Designing an antibody Fv against the EH domain of END3

The target is the EH domain of the actin cytoskeleton-regulatory complex protein END3 from Eremothecium gossypii.

Target sequence: EIKKYWQIFSGLSPSDNKVTHDQVAPILHNSKLEAGVLGKIWFLSDIDGDGNLDFEEFVICMRLIFDMVNQNITAVPDELPDWLVPGSKVE

Starting Fv, with the heavy and light chains each numbered sequentially: VH: QVQLVQSGAEVKKPGASVKVSCKASGYTSIYRAIHWVRQAPGQGLEWMGYILMLYGLTKYNEKFRGKATMTSDTSASTAYMELSSLRSDDTAVYYCARGEGRYSGLAYWGQGTTVTVSS VL: DIVMTQSPSTLSASVGDRVTITCKASQDIKSRLAWYQQKPGKAPKLLISDASSLQSGVPSRFSGSGSGTEFTLTISSLQPDDFATYFCQQVRRSPYTFGQGTKLEIK

The predicted pose of the binder on its target:
Amino acid sequence: EIKKYWQIFSGLSPSDNKVTHDQVAPILHNSKLEAGVLGKIWFLSDIDGDGNLDFEEFVICMRLIFDMVNQNITAVPDELPDWLVPGSKVE
Amino acid sequence: QVQLVQSGAEVKKPGASVKVSCKASGYTSIYRAIHWVRQAPGQGLEWMGYILMLYGLTKYNEKFRGKATMTSDTSASTAYMELSSLRSDDTAVYYCARGEGRYSGLAYWGQGTTVTVSS
Amino acid sequence: DIVMTQSPSTLSASVGDRVTITCKASQDIKSRLAWYQQKPGKAPKLLISDASSLQSGVPSRFSGSGSGTEFTLTISSLQPDDFATYFCQQVRRSPYTFGQGTKLEIK
Repeated sequence: EIKKYWQIFSGLSPSDNKVTHDQVAPILHNSKLEAGVLGKIWFLSDIDGDGNLDFEEFVICMRLIFDMVNQNITAVPDELPDWLVPGSKVE
Repeated sequence: QVQLVQSGAEVKKPGASVKVSCKASGYTSIYRAIHWVRQAPGQGLEWMGYILMLYGLTKYNEKFRGKATMTSDTSASTAYMELSSLRSDDTAVYYCARGEGRYSGLAYWGQGTTVTVSS
Repeated sequence: DIVMTQSPSTLSASVGDRVTITCKASQDIKSRLAWYQQKPGKAPKLLISDASSLQSGVPSRFSGSGSGTEFTLTISSLQPDDFATYFCQQVRRSPYTFGQGTKLEIK
């Protein structure tokens, strides 16, 4: 699963090991999730609020999309659970 | 340099509504939420909610759901908050504010908009 | 909702004093806490984010510490400009609640 996300991430032509919202946007829209859901997923993933995702943040974004699309969760949580927060971004 | 400039003071009668604006300049903030915070006279600060211009995501403090409606105009870099069915206890200074990320504090504040509700 | 309780509500001190303001959270907020200074008629000013990270332009006499549920703001040598009201805010979980404030007055 991580290897699959790395292949997708690398295919988006990252700069400084980050992908922009515009680069990720086709994936977001192809999910067919509602705009409010996409906004929540992005906001949870873009921890620094700089409009870019590093690979760890990208994996969060993809996992939330996947879980919503496959109905593994019925709603995006308001906050990331601790087990999903990247180690580099935990206090 | 980020600046948040709010609309001017308002005096309203009970039952009316008011719409406060918050224009961001110096940097696009579609990826960072604009928060609304109120302060009643002589009181502390209350977090009301935020709006993220990207996809129009809003989150309300449930205390203010139904009272406050947050919207935005991305092309104008402006966030709005409308207060409906005004009562005298809605009299307060209303601030917009923005941080640097999800878990950062609010580094940038508007000057505040005083809303006075009186008969 | 996470309740933030500040103590003391009012603090009287003299220029040059070391003062400490405490903020307690009703739940574990990790280090997701900010401190603000507010003077009458002005918007709050962010002093510290992430419990201990001093904001650019804030004098080094201000410091923050703590994690979990207990946090402190310390002013090592009080200056005339520091007489104001201080607020903590948790930014761990919405609603992002503030403490009730601590008014720091001249003794």

All structures and binding effects described here are computed predictions, not measurements.

1. If the binder is given heavy R32S, it will likely bind the target worse. In the starting design, this CDR-H1 arginine lies against target G49 and hydrogen bonds to the backbone of target D48 and G49. Arginine is long and rich in donors, which suits the exposed carbonyls of a loop, and serine is probably too short to replace it. The variant cannot be placed reliably on the target, so the starting design remains the running best.

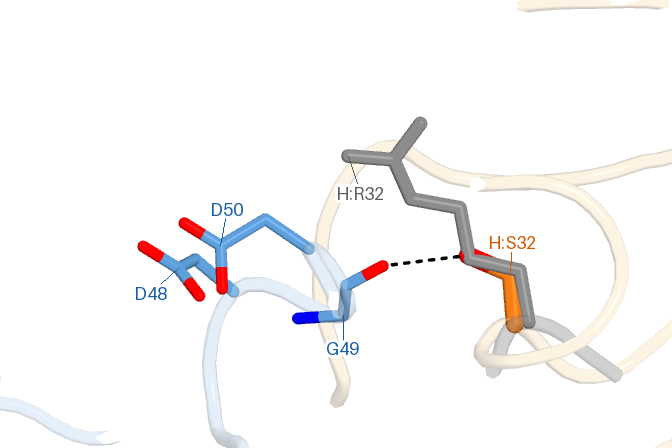
Heavy R32S, with the old side chain in gray, the new one in orange and target D48, G49 and D50 in blue. Here and below, any dashes link polar atoms that lie close in one sampled model; some don't hold up in repeat predictions, and the text doesn't count them.

2. For the heavy R32K variant, the predicted strength of binding shrinks sharply. No dependable bound structure emerges. Lysine keeps the positive charge and much of the length, so charge alone seems insufficient. Its amino group may be unable to span the backbone of target D48 and G49 as arginine's broad guanidinium group does. The arginine stays.

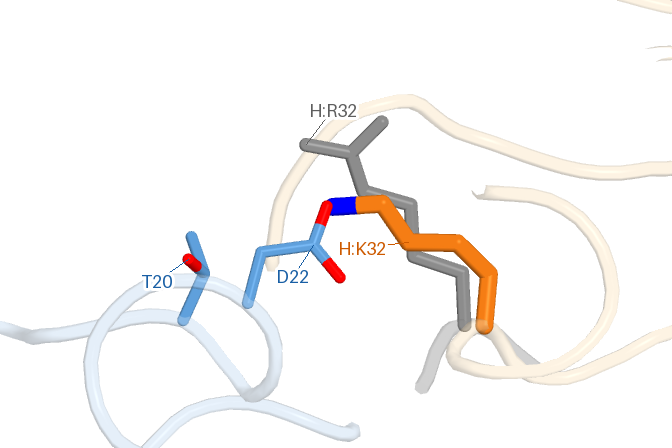
Heavy R32K, with the old binder superimposed on the new pose and target T20 and D22 drawn.

3. So, the heavy Y55F variant versus the running best: the variant is predicted to bind far more weakly. The CDR-H2 tyrosine rests against target H21, L38 and G39 and hydrogen bonds to H21. Phenylalanine keeps the ring and lacks only the hydroxyl, yet its complex cannot be modeled with confidence. This suggests that the hydrogen bond matters greatly, and the change is dropped.

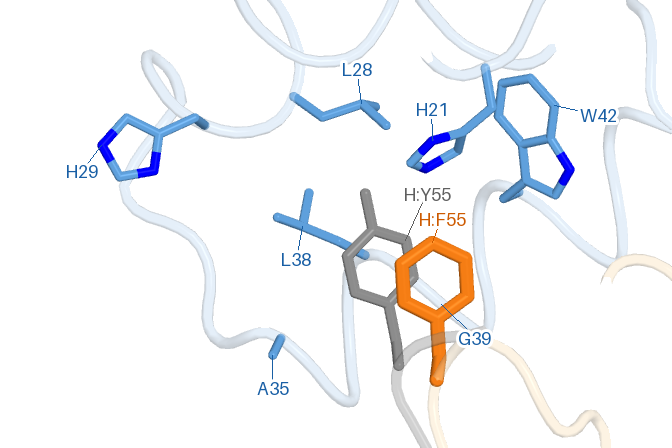
Heavy Y55F among target H21, L28, H29, A35, L38, G39 and W42.

4. What is modeled in this case is heavy L57Y, and it appears to enhance binding to the target. The CDR-H2 leucine touches target K40 and F43, and tyrosine keeps these contacts while extending to G39. Glycine leaves an open patch on a helix, which a flat ring plausibly covers better than a branched side chain. Elsewhere, heavy Y55 gains contact with target L28, and heavy R102 gains a hydrogen bond to the backbone of target F43. This variant becomes the running best.

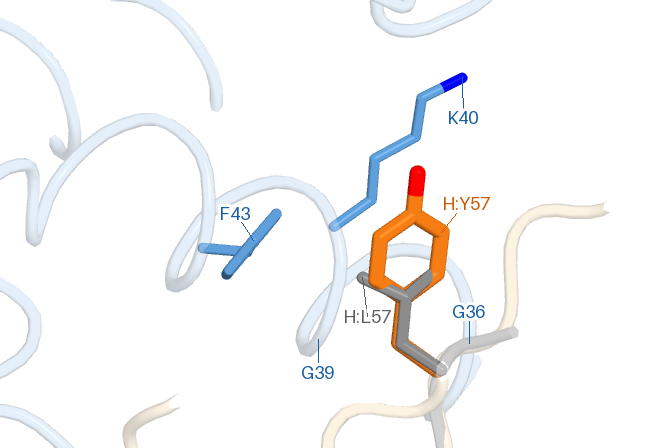
Heavy L57Y beside target G36, G39, K40 and F43.

5. If the binder is given heavy L52M, it is expected to bind the target worse. Leucine at this CDR-H2 position sits against target F43, and methionine reaches G39 as well. However, heavy R32 loses its hydrogen bond to the backbone of target D48, and heavy Y55 loses contact with target L28 and A35. The longer side chain may gain its contact by unsettling more valuable ones, and leucine is retained.

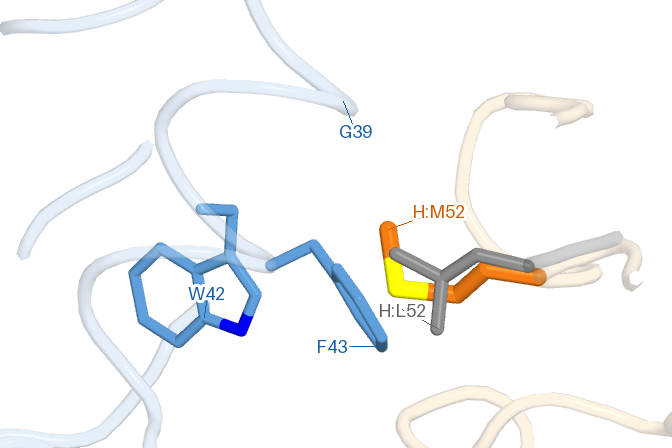
Heavy L52M with target G39, W42 and F43.

6. For the light R32Y variant, the computed strength of binding grows. In the running best, this CDR-L1 arginine hydrogen bonds to the backbone of target V90, whereas tyrosine lies against that valine. An aromatic ring may be the better partner for this nonpolar spot. Light R92 also gains a hydrogen bond to the backbone of target L80, while heavy R102 loses its bond to the backbone of target F43. The change is carried forward alongside heavy L57Y.

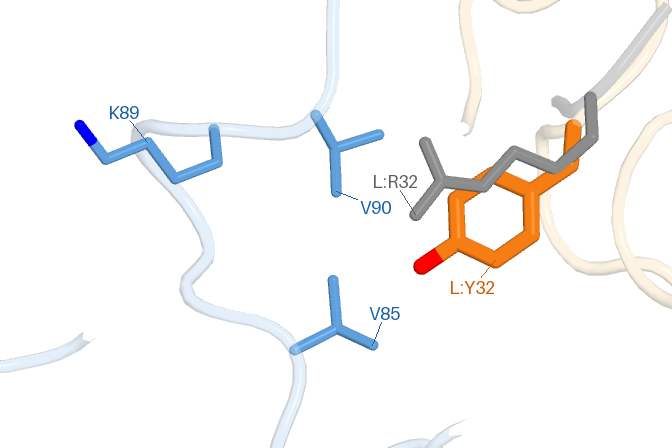
Light R32Y near target V85, K89 and V90.

7. So, the heavy Y55K variant versus the running best: the variant binds much more weakly in the prediction. The tyrosine now hydrogen bonds to target H21 and nestles among H21, L28, H29, A35, L38 and G39. Lysine gives no trustworthy pose, perhaps because it brings a charge into a largely nonpolar pocket and has no ring to fill it. Together with heavy Y55F, this implies that the site needs both ring and hydroxyl. Tyrosine is kept.

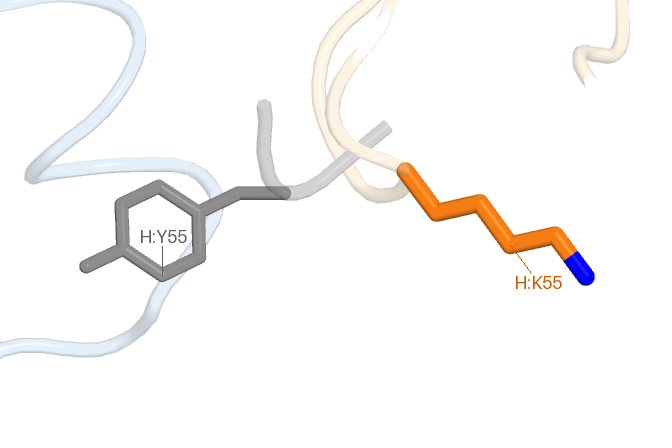
Heavy Y55K, with the old binder superimposed on the new pose and no target residue near enough to draw.

8. What is modeled here is heavy R102W, and it appears to impair binding severely. The CDR-H3 arginine runs along target F43, L44 and I47, shares a backbone hydrogen bond with I47 and forms a salt bridge with E79. Its aliphatic stem and charged tip thus match a nonpolar patch bordered by an acid. Tryptophan cannot form the salt bridge and may be too bulky, although its placement is too uncertain to tell. The change is discarded.

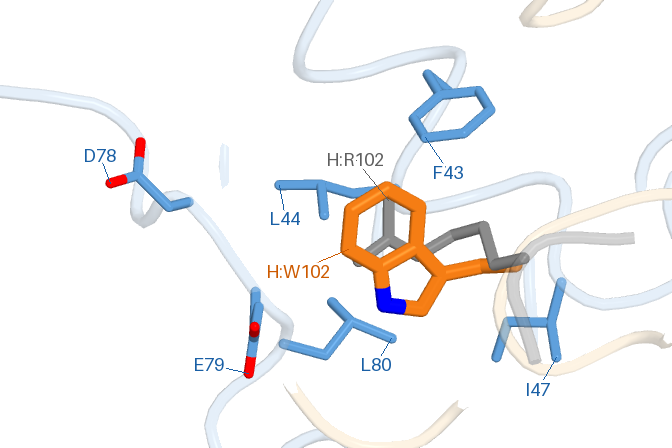
Heavy R102W with target F43, L44, I47, D78, E79 and L80.

9. If the binder is given light K30L, it is predicted to bind the target about as well as before. The CDR-L1 lysine leans on target D82, which leucine only grazes. Heavy R102 regains its hydrogen bond to the backbone of target F43 but loses its packing against I47, and light R92 loses its bond to the backbone of target L80. The lysine's charge seems to contribute little, despite the nearby acid. The running best is unchanged.

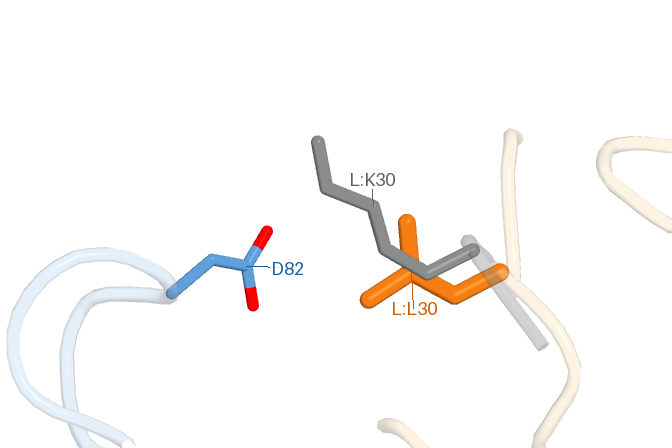
Light K30L next to target D82.

10. For the light K30Y variant, the modeled strength of binding persists at about the same level. Tyrosine keeps the contact with target D82, adds a hydrogen bond to it and reaches V90. Light S31 gains a bond to the backbone of target K89, and light Y32 meets target V85. Heavy R102 bonds to the backbone of target F43, but heavy Y55 leaves target A35 and light R92 loses its bond to target L80. The gains and losses may cancel, or this position may simply matter little. The change is not adopted.

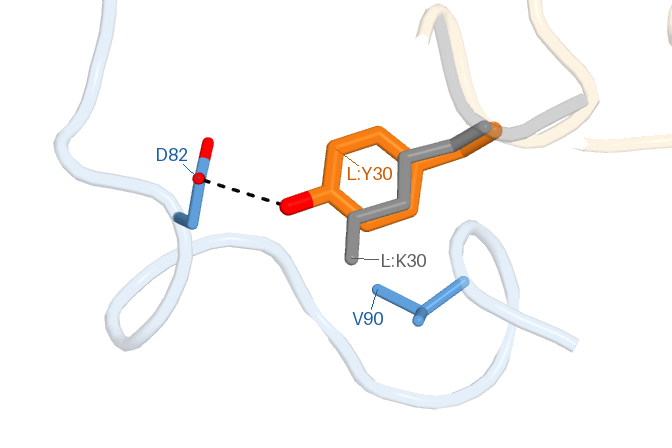
Light K30Y with target D82 and V90.

11. So, the heavy E100R variant versus the running best: the variant is expected to bind more weakly. The CDR-H3 glutamate only brushes target D48 and G49. A positive charge might seem suited to this acidic loop, but arginine scarcely reaches D48. Heavy S104 and light S49 gain contacts with target E91, while heavy Y55 loses its packing against target A35 and heavy R102 against target I47. The charge reversal may disturb the central interface without earning a salt bridge, and glutamate stays.

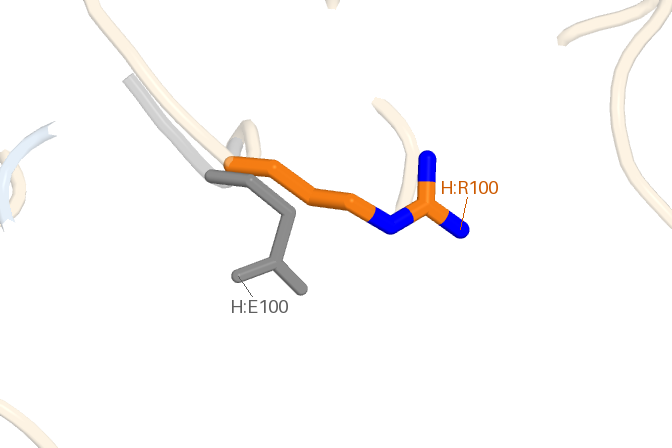
Heavy E100R, with no target residue close enough to be shown.

12. What is modeled in this case is heavy R32H, and it appears to impair binding. Histidine preserves the packing and backbone hydrogen bond at target G49 but loses the bond to D48. Heavy Y31 trades target W42 for D50, and heavy Y55 loses target L28. Heavy R102 gains bonds to the backbone of target F43 and L44 but gives up its packing against I47. As with serine and lysine, the likely shortcoming is the absence of arginine's long, forked donor. The running best stands.

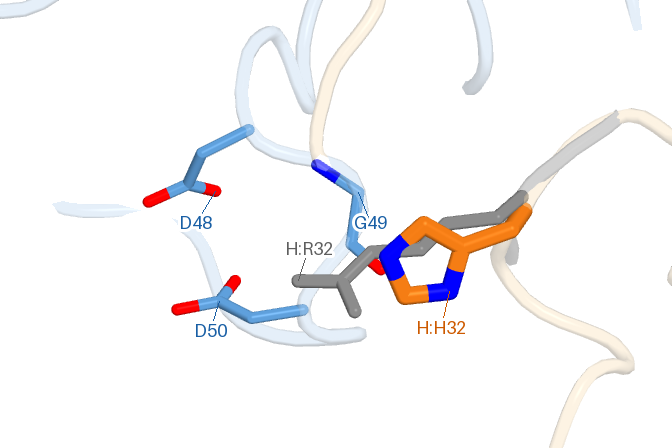
Heavy R32H beside target D48, G49 and D50.

13. If the binder is given heavy L54Y, it is predicted to bind the target far worse. The CDR-H2 leucine fits against target H21 and W42, and with tyrosine no reliable arrangement of the complex is found. The same substitution is favorable at heavy position 57, so the difference probably lies in the site, which may have no room for a long, rigid ring. Leucine remains.

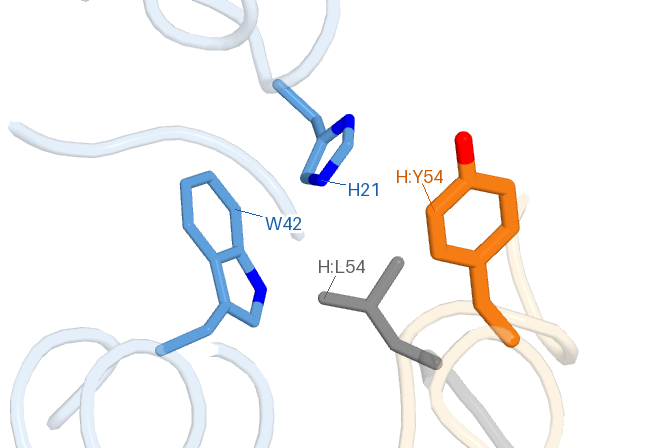
Heavy L54Y with target H21 and W42.

14. For the light S49H variant, the predicted strength of binding holds about steady. Neither serine nor histidine makes a lasting contact with the target from this framework position, which is consistent with a neutral result. Heavy R102 gains a hydrogen bond to the backbone of target F43 and loses its packing against I47, apparently to little net effect. The change is not carried forward.

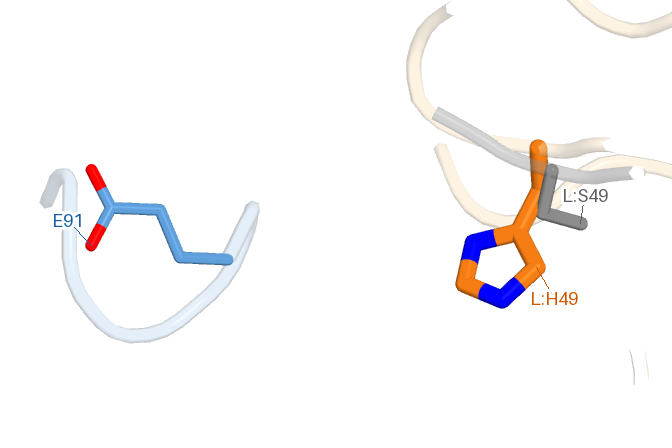
Light S49H with target E91.

15. So, the heavy M53P variant versus the running best: the variant is predicted to bind tighter. Neither residue at this CDR-H2 position touches the target consistently, and the only gain is a hydrogen bond from light K30 to the backbone of target D82. The contacts do not readily explain the result. Proline may stiffen the loop that presents heavy L52, L54, Y55 and Y57, but this is conjecture. The variant becomes the running best.

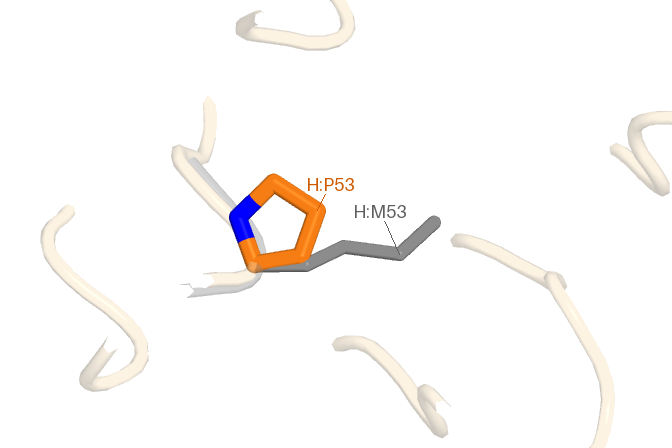
Heavy M53P, with no target residue within drawing range.

The best design overall combines heavy M53P/L57Y with light R32Y. It is predicted to bind far better than the starting design, and its modeled interface is moderately confident.

Final Fv: VH: QVQLVQSGAEVKKPGASVKVSCKASGYTSIYRAIHWVRQAPGQGLEWMGYILPLYGYTKYNEKFRGKATMTSDTSASTAYMELSSLRSDDTAVYYCARGEGRYSGLAYWGQGTTVTVSS VL: DIVMTQSPSTLSASVGDRVTITCKASQDIKSYLAWYQQKPGKAPKLLISDASSLQSGVPSRFSGSGSGTEFTLTISSLQPDDFATYFCQQVRRSPYTFGQGTKLEIK

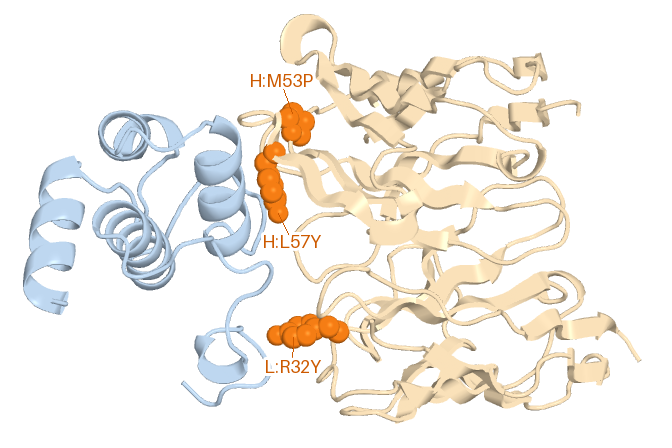
The whole final complex, with the target in pale blue, the binder in pale orange and the side chains that differ from the start as orange spheres.

The predictions favor a binder that covers the helical surface around target F43 with nonpolar and aromatic side chains, here heavy A33, Y50, L52 and Y57. Beside it, target H21 and W42 are met by heavy Y31 and a compact leucine at heavy 54, while the adjoining pocket calls for tyrosine, hydroxyl included, at heavy 55. Proline is favored at heavy 53, although it makes no steady contact. Arginine is preferred at heavy 32, for the backbone of target D48 and G49, and at heavy 102, for target F43, L44, I47 and E79.

Around this center, heavy K59 and light R92 pair with target D78 and D82, and light S94 and Y96 hydrogen bond to target E79, though no variant tests these positions. Tyrosine is favored at light 32, where it lies against target V85 in the final model, and light 30 and 49 tolerate the changes tried. The predictions argue against replacing heavy R32, Y55 or R102, even with a similar residue where one was tried, against longer side chains at heavy 52 and 54, and against reversing the charge at heavy 100.